The target is a PqqD family protein.

Target sequence: MSKVVDITDKLNFEESPKLVIRGELYTVNDSAEAMLKMMAYFDDQPTAKTVVEVYEILFSEEDRNRINALKLNFQDLTTIIKAAMDLVRGADDDEESPS

Starting minibinder: SRRARHEARLREIAREMEEAARSMTRTELLLAELALEIRLFFIRLYAKGTGTEKDETIRELASEVRVQIAVLKRALAQ

Structure prediction before any mutation:
Amino acid sequence: MSKVVDITDKLNFEESPKLVIRGELYTVNDSAEAMLKMMAYFDDQPTAKTVVEVYEILFSEEDRNRINALKLNFQDLTTIIKAAMDLVRGADDDEESPS
Amino acid sequence: SRRARHEARLREIAREMEEAARSMTRTELLLAELALEIRLFFIRLYAKGTGTEKDETIRELASEVRVQIAVLKRALAQ
């Protein structure tokens, strides 16, 4: 006898987090698929290629085009990537915040 | 004790990173700091996905990376 279970009520369906830059919204990809892709890098030492790949996983091509159009320096881009990673980590990091 | 050995290792890691940072340009410091932030992010994601968040080895590895990040951030603040 096959069982069918509806687990809809057990799922959160939370919207992805967003960054605001100069009043514009940018969506951070915190999907399970994105997380699985990044977990594949666990044993690798991050390189410049890894930084580019993380940027491409966290932000859609459309949002990356809008970010690139801001003509940011490298420090500003690193700030954006770090902010995105913090949003993906969410509540787990609140108690260890640098403030 | 394990705690005392870990704290001594953290001090050694900090000293080594401070020495390495002295020879880095600002761009190299920014890239290194971001790379370490990414490594810490991967460690935390791995720990959550495997249920090892409370594993002492995982916690110690994360602490080592946080110390390296702190050193690089101080160098960038110069």
């Amino acid at each position: 006898m096959s069982k069918v279970v509806d687990i809809t009520d057990k799922l959160n369906f939370e919207e992805s987090p967003k960054l605001v830059i100069r009043g514009e919204l940018y969506t951070v990809n915190d999907s399970a698929e994105a997380m699985l892709k990044m977990m594949a890098y666990f044993d690798d030492q991050p390189t410049a290629k890894t930084v580019v790949e993380v940027y491409e996983i966290l932000f859609s091509e459309e949002d990356r085009n809008r970010i690139n159009a801001l003509k940011l320096n490298f420090q500003d881009l690193t700030t954006i990537i770090k902010a995105a990673m913090d949003l993906v980590r969410g509540a787990d990091d609140d108690e260890e915040s640098p403030s | 004790s394990r705690r005392a050995r870990h704290e001594a290792r953290l001090r050694e890691i900090a000293r080594e990173m401070e020495e390495a940072a002295r020879s880095m340009t600002r761009t190299e410091l920014l890239l290194a700091e971001l790379a370490l932030e990414i490594r810490l992010f991967f460690i935390r994601l791995y720990a959550k996905g495997t249920g090892t968040e409370k594993d002492e080895t995982i916690r110690e590895l994360a602490s080592e990376v946080r110390v390296q990040i702190a050193v690089l951030k101080r160098a960038l603040a110069q």

All structures and binding effects described here are predicted by computation rather than measured in a lab.

True or false: mutating the binder's Leu34 to Glu, Arg39 to Tyr, Arg44 to Lys and Arg66 to Val would boost its affinity.

Result: False; predicted affinity falls sharply, and the variant cannot be placed reliably on the target. In the parent sequence, Leu34 rests against the target's Val51, Thr78, Ile81 and Lys82. A charge in that largely greasy patch is a plausible culprit, though the other mutations may contribute.

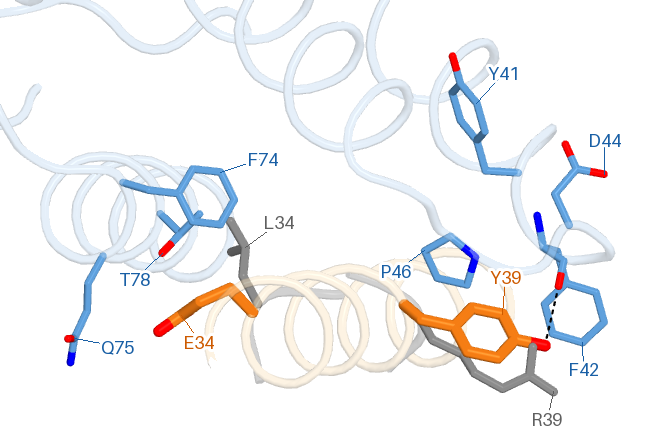
Leu34 to Glu and Arg39 to Tyr near the target's Pro46 and Thr78, with old side chains gray, new ones orange and target residues blue. Here and below, any dashes link polar atoms that lie close in one sampled model; the text follows the consensus of the predictions, so the two can differ.

Is a variant with Leu30 to Met, Glu33 to Asp, Leu34 to Tyr and Phe41 to Ala a poorer binder than the parent sequence?

Result: Yes, it is predicted to be poorer, with no dependable binding mode. Shortening Glu33 could strain its salt bridge to the target's Lys82, while alanine cannot fill the space Phe41 occupies against the target's Met38, Met85 and Val88. This step cannot separate the effects.

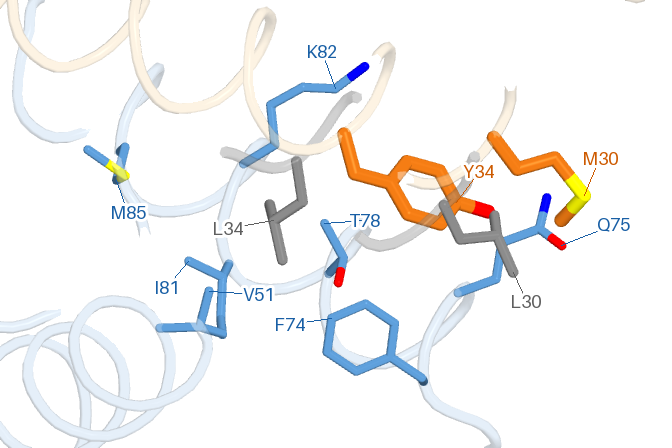
Leu34 to Tyr and Leu30 to Met, with the target's Val51, Phe74, Ile81 and Lys82.

Does Phe41 to Ser reduce binding?

Result: Yes, predicted binding drops steeply, and the model no longer settles on a complex. This mutation stands alone, so the loss belongs to position 41. A small, polar serine presumably leaves bare the hydrophobic target surface that the ring covers.

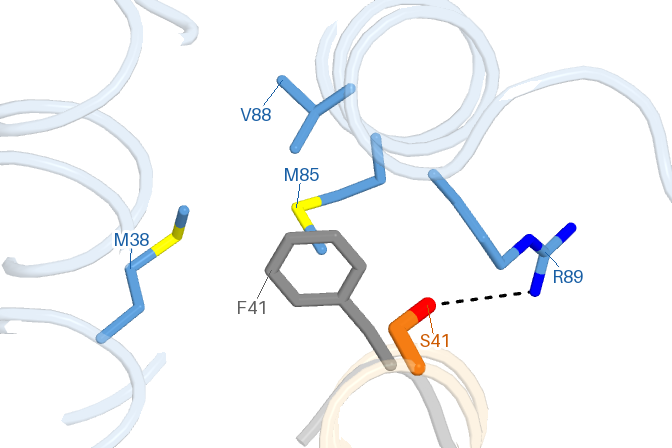
Phe41 to Ser beside the target's Met38, Met85, Val88 and Arg89.

Should Leu30 to Phe together with Phe41 to Trp be avoided?

Result: Yes, expected binding drops, and the binder's placement becomes uncertain. Leu30 lies against the target's Phe74 and Gln75. Both replacements are hydrophobic but larger, so crowding at either site could be responsible.

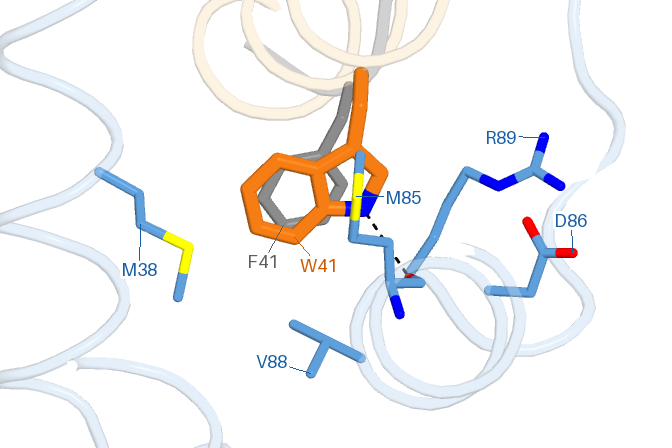
Phe41 to Trp among the target's Met38, Met85, Val88 and Arg89.

Would Leu36 to Tyr leave the binder holding the target any differently?

Result: No, essentially no differently in the prediction. Leu36 has no lasting contact with the target. Tyrosine reaches the target's loop residue Pro46, as does the binder's Ala35, but this apparently adds little. The parent sequence stays.

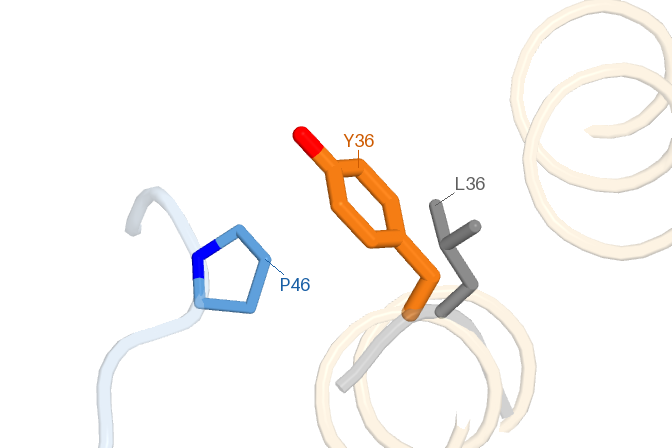
Leu36 to Tyr near the target's Pro46.

True or false: Arg26 to Lys, Ile38 to Thr, Arg44 to Trp and Glu53 to Arg together would boost affinity.

Result: True, predicted affinity goes up, and this variant becomes the parent sequence. Arg44 sits uncomfortably near another positive charge, the target's Arg89. Tryptophan removes that repulsion, lies against the target's Val88 and Arg89, and hydrogen-bonds to its Asp93, making it the likeliest source of the gain.

The other mutations look less helpful. Lys26 loses arginine's hydrogen bond to the target's Gln75, and the loop residue Arg53 only brushes its Asp93. Thr38 hardly reaches the target's Pro46, Val51, Val54 and Met85, where isoleucine fits closely.

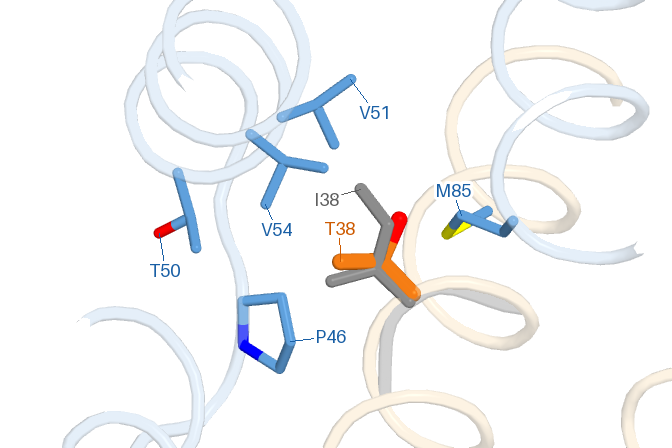
Ile38 to Thr facing the target's Pro46, Val51, Val54 and Met85.

Is the variant with Leu31 to Val, Arg39 to Ile, Phe41 to Trp and Leu61 to Phe a poorer binder than the new parent sequence?

Result: Yes, far poorer by prediction, with no trustworthy arrangement of the complex. Valine shortens a side chain that meets the target's Ala48 and Phe74, and isoleucine cannot make Arg39's hydrogen bond to the backbone of the target's Phe42. Trp41 again appears in a weaker variant, but again in company.

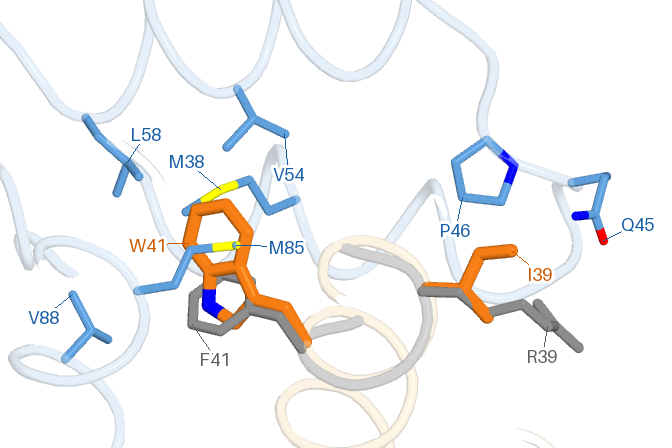
Phe41 to Trp and Arg39 to Ile, overlaid on the parent's pose near the target's Met38, Pro46 and Met85.

Does combining Thr38 to Glu, Arg39 to His, Leu45 to Met and Arg59 to Glu reduce binding?

Result: Yes, modelled binding falls a long way, and no convincing complex emerges. Position 38 faces the target's Val51, Val54 and Met85, where burying a carboxylate would probably be costly. Replacing Leu45 may also disturb its fit against the target's Met35, Met38 and Met39.

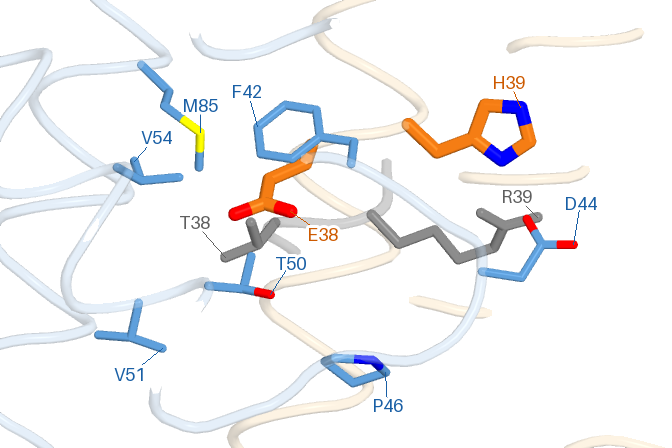
Thr38 to Glu and Arg39 to His, with the target's Phe42, Pro46, Val51 and Met85.

Should Leu30 to Phe paired with Tyr46 to Arg be avoided?

Result: Yes, predicted binding drops. Phe30 keeps leucine's partners, the target's Phe74 and Gln75, although neighboring Leu31 loses touch with the target's Ala48. Arg46 only grazes the target's Phe42, which tyrosine packs against. Losing that aromatic contact could explain the drop, but neither mutation is tested alone.

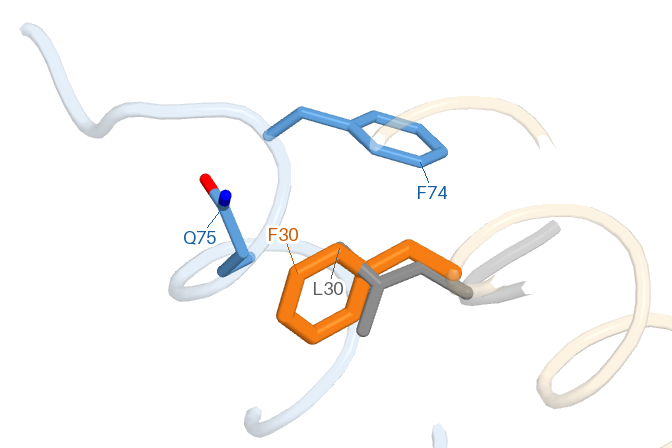
Leu30 to Phe beside the target's Phe74 and Gln75.

Would Leu34 to Arg, Phe42 to Tyr, Tyr46 to Ile and Ile58 to Phe change how well the binder holds on?

Result: Yes, it is expected to bind much more weakly, and its position is unresolved. Arginine brings a charge into Leu34's hydrophobic site, close to the target's positive Lys82. The binder's Phe42 gains a hydroxyl near the target's Met38, Tyr41 and Val54, while Tyr46 and Ile58 both touch the target's own Phe42. Any of these changes could hurt.

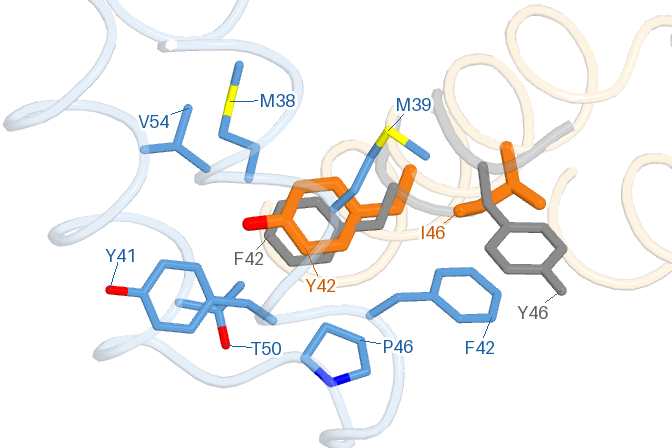
Phe42 to Tyr and Tyr46 to Ile near the target's Met38, Tyr41, Phe42 and Val54.

True or false: Arg39 to Lys would boost affinity.

Result: False; computed affinity stays level. Lysine keeps the contact with the target's Pro46 but gives up the hydrogen bond to the backbone of its Phe42. Elsewhere, the binder's Lys48 forms a salt bridge with the target's Asp92. The parent sequence keeps Arg39.

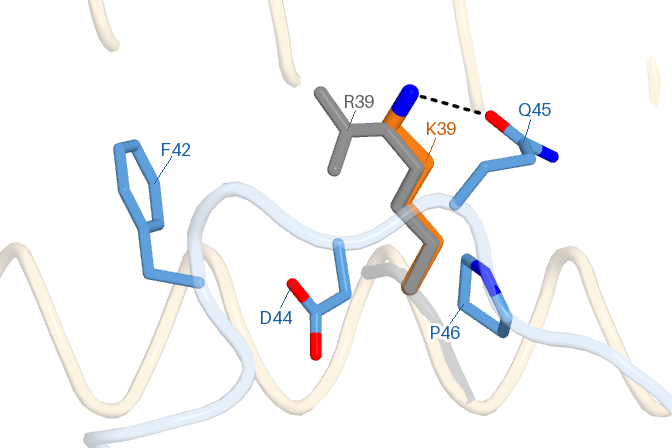
Arg39 to Lys beside the target's Phe42 and Pro46.

Is the variant with Lys26 to His and Arg59 to Lys a poorer binder than the parent sequence?

Result: No, it is predicted to be equivalent, and it is not carried forward. Histidine, like lysine, only skims the target's Gln75, and neither residue at position 59, in the binder's third helix, engages the target consistently. Little seems to be at stake at either site.

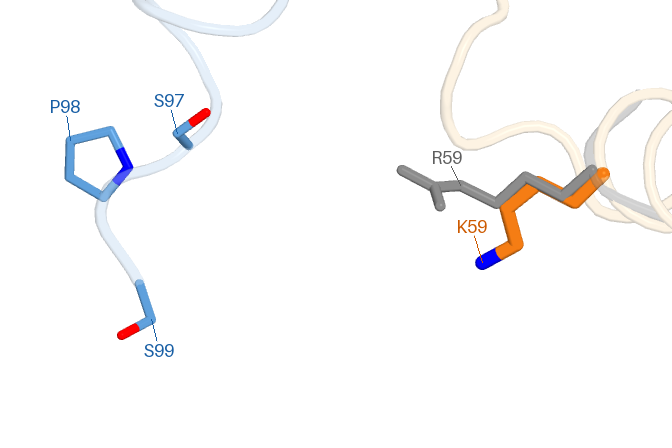
Arg59 to Lys with the target's Ser97, Pro98 and Ser99.

Does Arg39 to Ala reduce binding?

Result: No, predicted binding holds. Even alanine touches the target's Pro46, and the binder's Lys48 and Arg53 both pair with the target's Asp92. As with lysine, the hydrogen bond from position 39 appears dispensable. With no gain, the parent sequence stands.

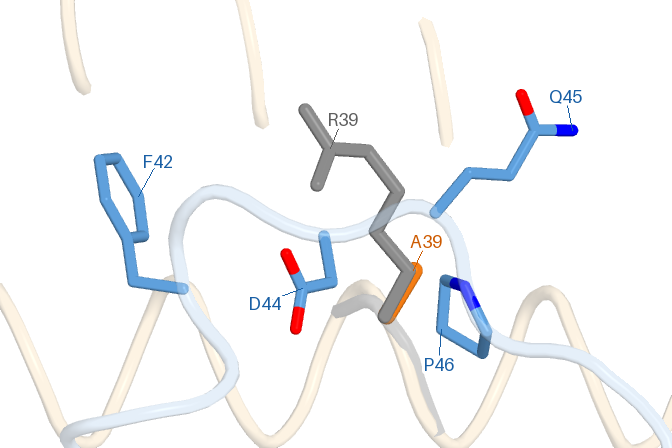
Arg39 to Ala beside the target's Phe42 and Pro46.

Should Gly49 to Trp with Leu61 to Tyr be avoided?

Result: Not necessarily; the pair is neutral in the prediction and is not adopted. At the end of the binder's second helix, Trp49 lies against the target's Leu36 and Met39, where glycine offers almost nothing. Tyr61, however, loses leucine's contact with the target's Phe42. The effects may cancel, or both may be small.

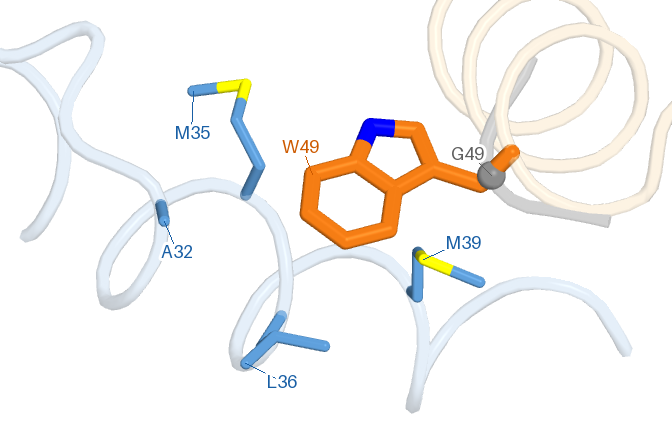
Gly49 to Trp near the target's Met35, Leu36 and Met39.

Would Thr38 to Ile leave the binder gripping the target any differently?

Result: Yes, more strongly, according to the model, so this becomes the parent sequence. Restoring the original isoleucine turns glancing contacts with the target's Pro46, Val51, Val54 and Met85 into close packing. A larger, fully nonpolar side chain seems to suit this pocket, suggesting that the earlier gain came despite Thr38. Salt bridges from the binder's Lys48 and Arg53 to the target's Asp92 also appear, but they do so in a neutral step too.

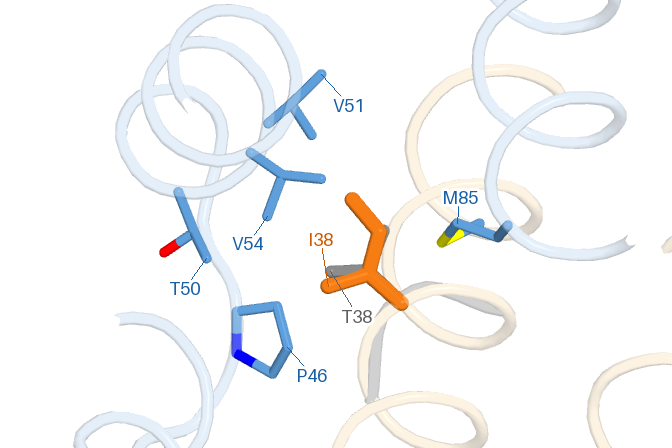
Thr38 to Ile among the target's Pro46, Val51, Val54 and Met85.

True or false: Phe42 to Ala together with Lys54 to Arg would boost affinity.

Result: True, predicted affinity rises, and both mutations join the parent sequence. The binder's Phe42 packs against the target's Met38, Tyr41, Thr50 and Val54, whereas alanine meets its Met39, Tyr41 and Phe42. The binder's Ile38 shifts from the target's Pro46 to take up Tyr41 and Thr50, and Ala35 picks up Pro46.

Removing the ring may let the helix settle into a better fit. Loop position 54 makes no persistent target contact before or after, though a contribution from it cannot be excluded.

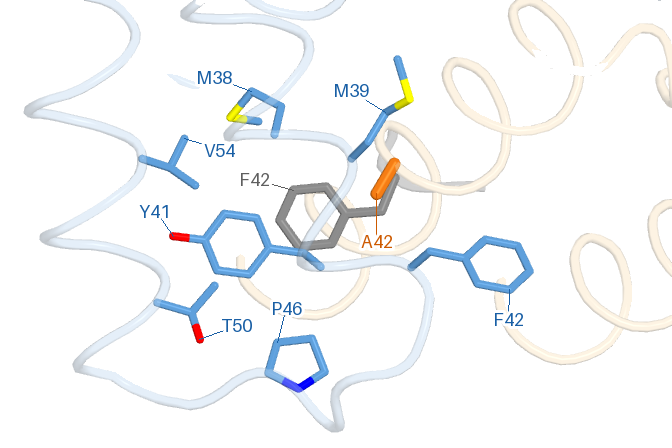
Phe42 to Ala with the target's Met38, Met39, Tyr41 and Phe42.

Is the Trp44 to Arg variant a poorer binder than the parent sequence?

Result: Yes, it is computed to be poorer, so Trp44 stays. Packing against the target's Arg89 gives way to two positive charges side by side, and the binder's Glu37 loses contact with the target's Lys82. This lone reversal supports the idea that Trp44 helped when it first arrived.

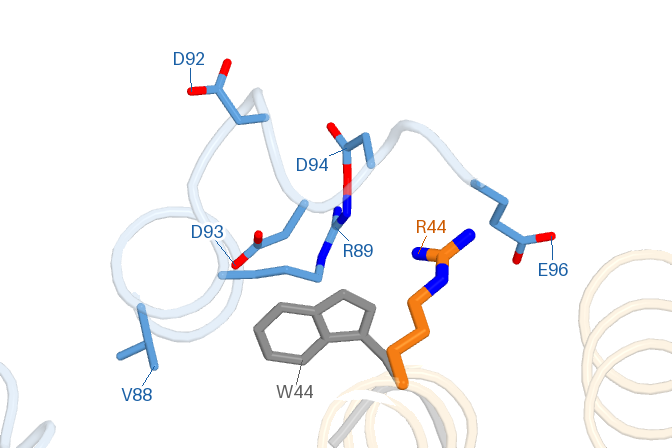
Trp44 to Arg near the target's Val88, Arg89 and Asp93.

Does combining Glu37 to Met, Ala42 to Ser, Ile43 to Leu and Leu45 to Tyr reduce binding?

Result: Yes, predicted binding falls heavily. Met37 still touches the target's Lys82 but lacks a complementary charge, and Leu43 keeps the contact with its Phe42. Ser42 loses the target's Tyr41, and Tyr45 loses its Met38. Farther along, the binder's Leu34 pulls away from the target's Thr78 and Ile81, and Arg66 approaches the like-charged Arg89. The whole binder seems to sit less well, though no single mutation can be blamed.

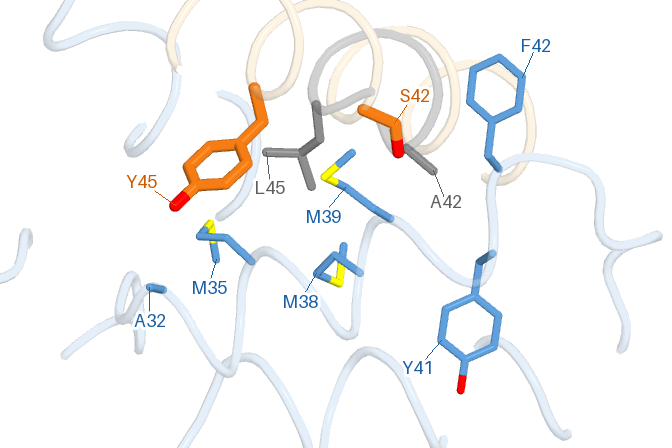
Ala42 to Ser and Leu45 to Tyr near the target's Met35, Met38, Met39 and Tyr41.

The best design overall is the one formed by Phe42 to Ala and Lys54 to Arg, which also carries Arg26 to Lys, Arg44 to Trp and Glu53 to Arg. It is predicted to bind far better than the starting design, with a confidently modelled interface.

Final sequence: SRRARHEARLREIAREMEEAARSMTKTELLLAELALEIRLFAIWLYAKGTGTRRDETIRELASEVRVQIAVLKRALAQ

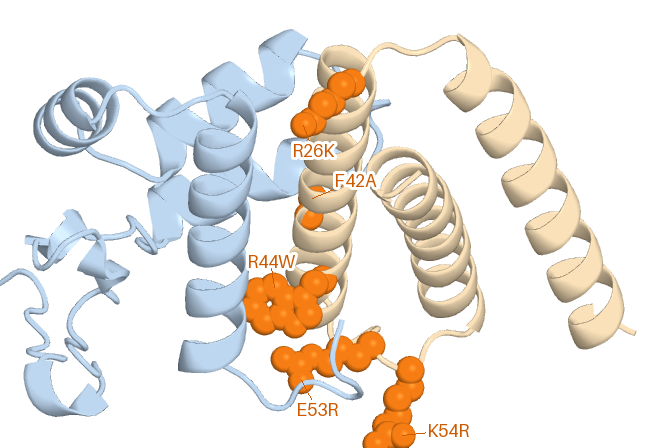
The final complex, with the target pale blue, the binder pale orange and side chains that differ from the start as orange spheres.

For this target, the predictions favor a helix with a well-fitted hydrophobic face. Single mutations give the firmest guidance: phenylalanine at binder position 41 against the target's Met38, Met85 and Val88; isoleucine at 38 against its Val51, Val54 and Met85; and tryptophan rather than arginine at 44, beside its Arg89.

Contacts and combined mutations suggest keeping the binder's Leu30 and Leu31 by the target's Phe74, Leu34 by its Val51 and Ile81, and Leu45 among its methionines. They also favor a small alanine at 42, with Ile43, Tyr46, Ile58 and Leu61 gathered around the target's Phe42. The binder's Glu33 and Lys48 supply opposite charges for the target's Lys82 and Asp92, while position 39 tolerates lysine or alanine.

The predictions argue against a small polar residue at 41 or threonine at 38, and against a positive charge next to the target's Arg89. Less certainly, they discourage charges at 34 or 38 and extra bulk at 30, 41 or 45.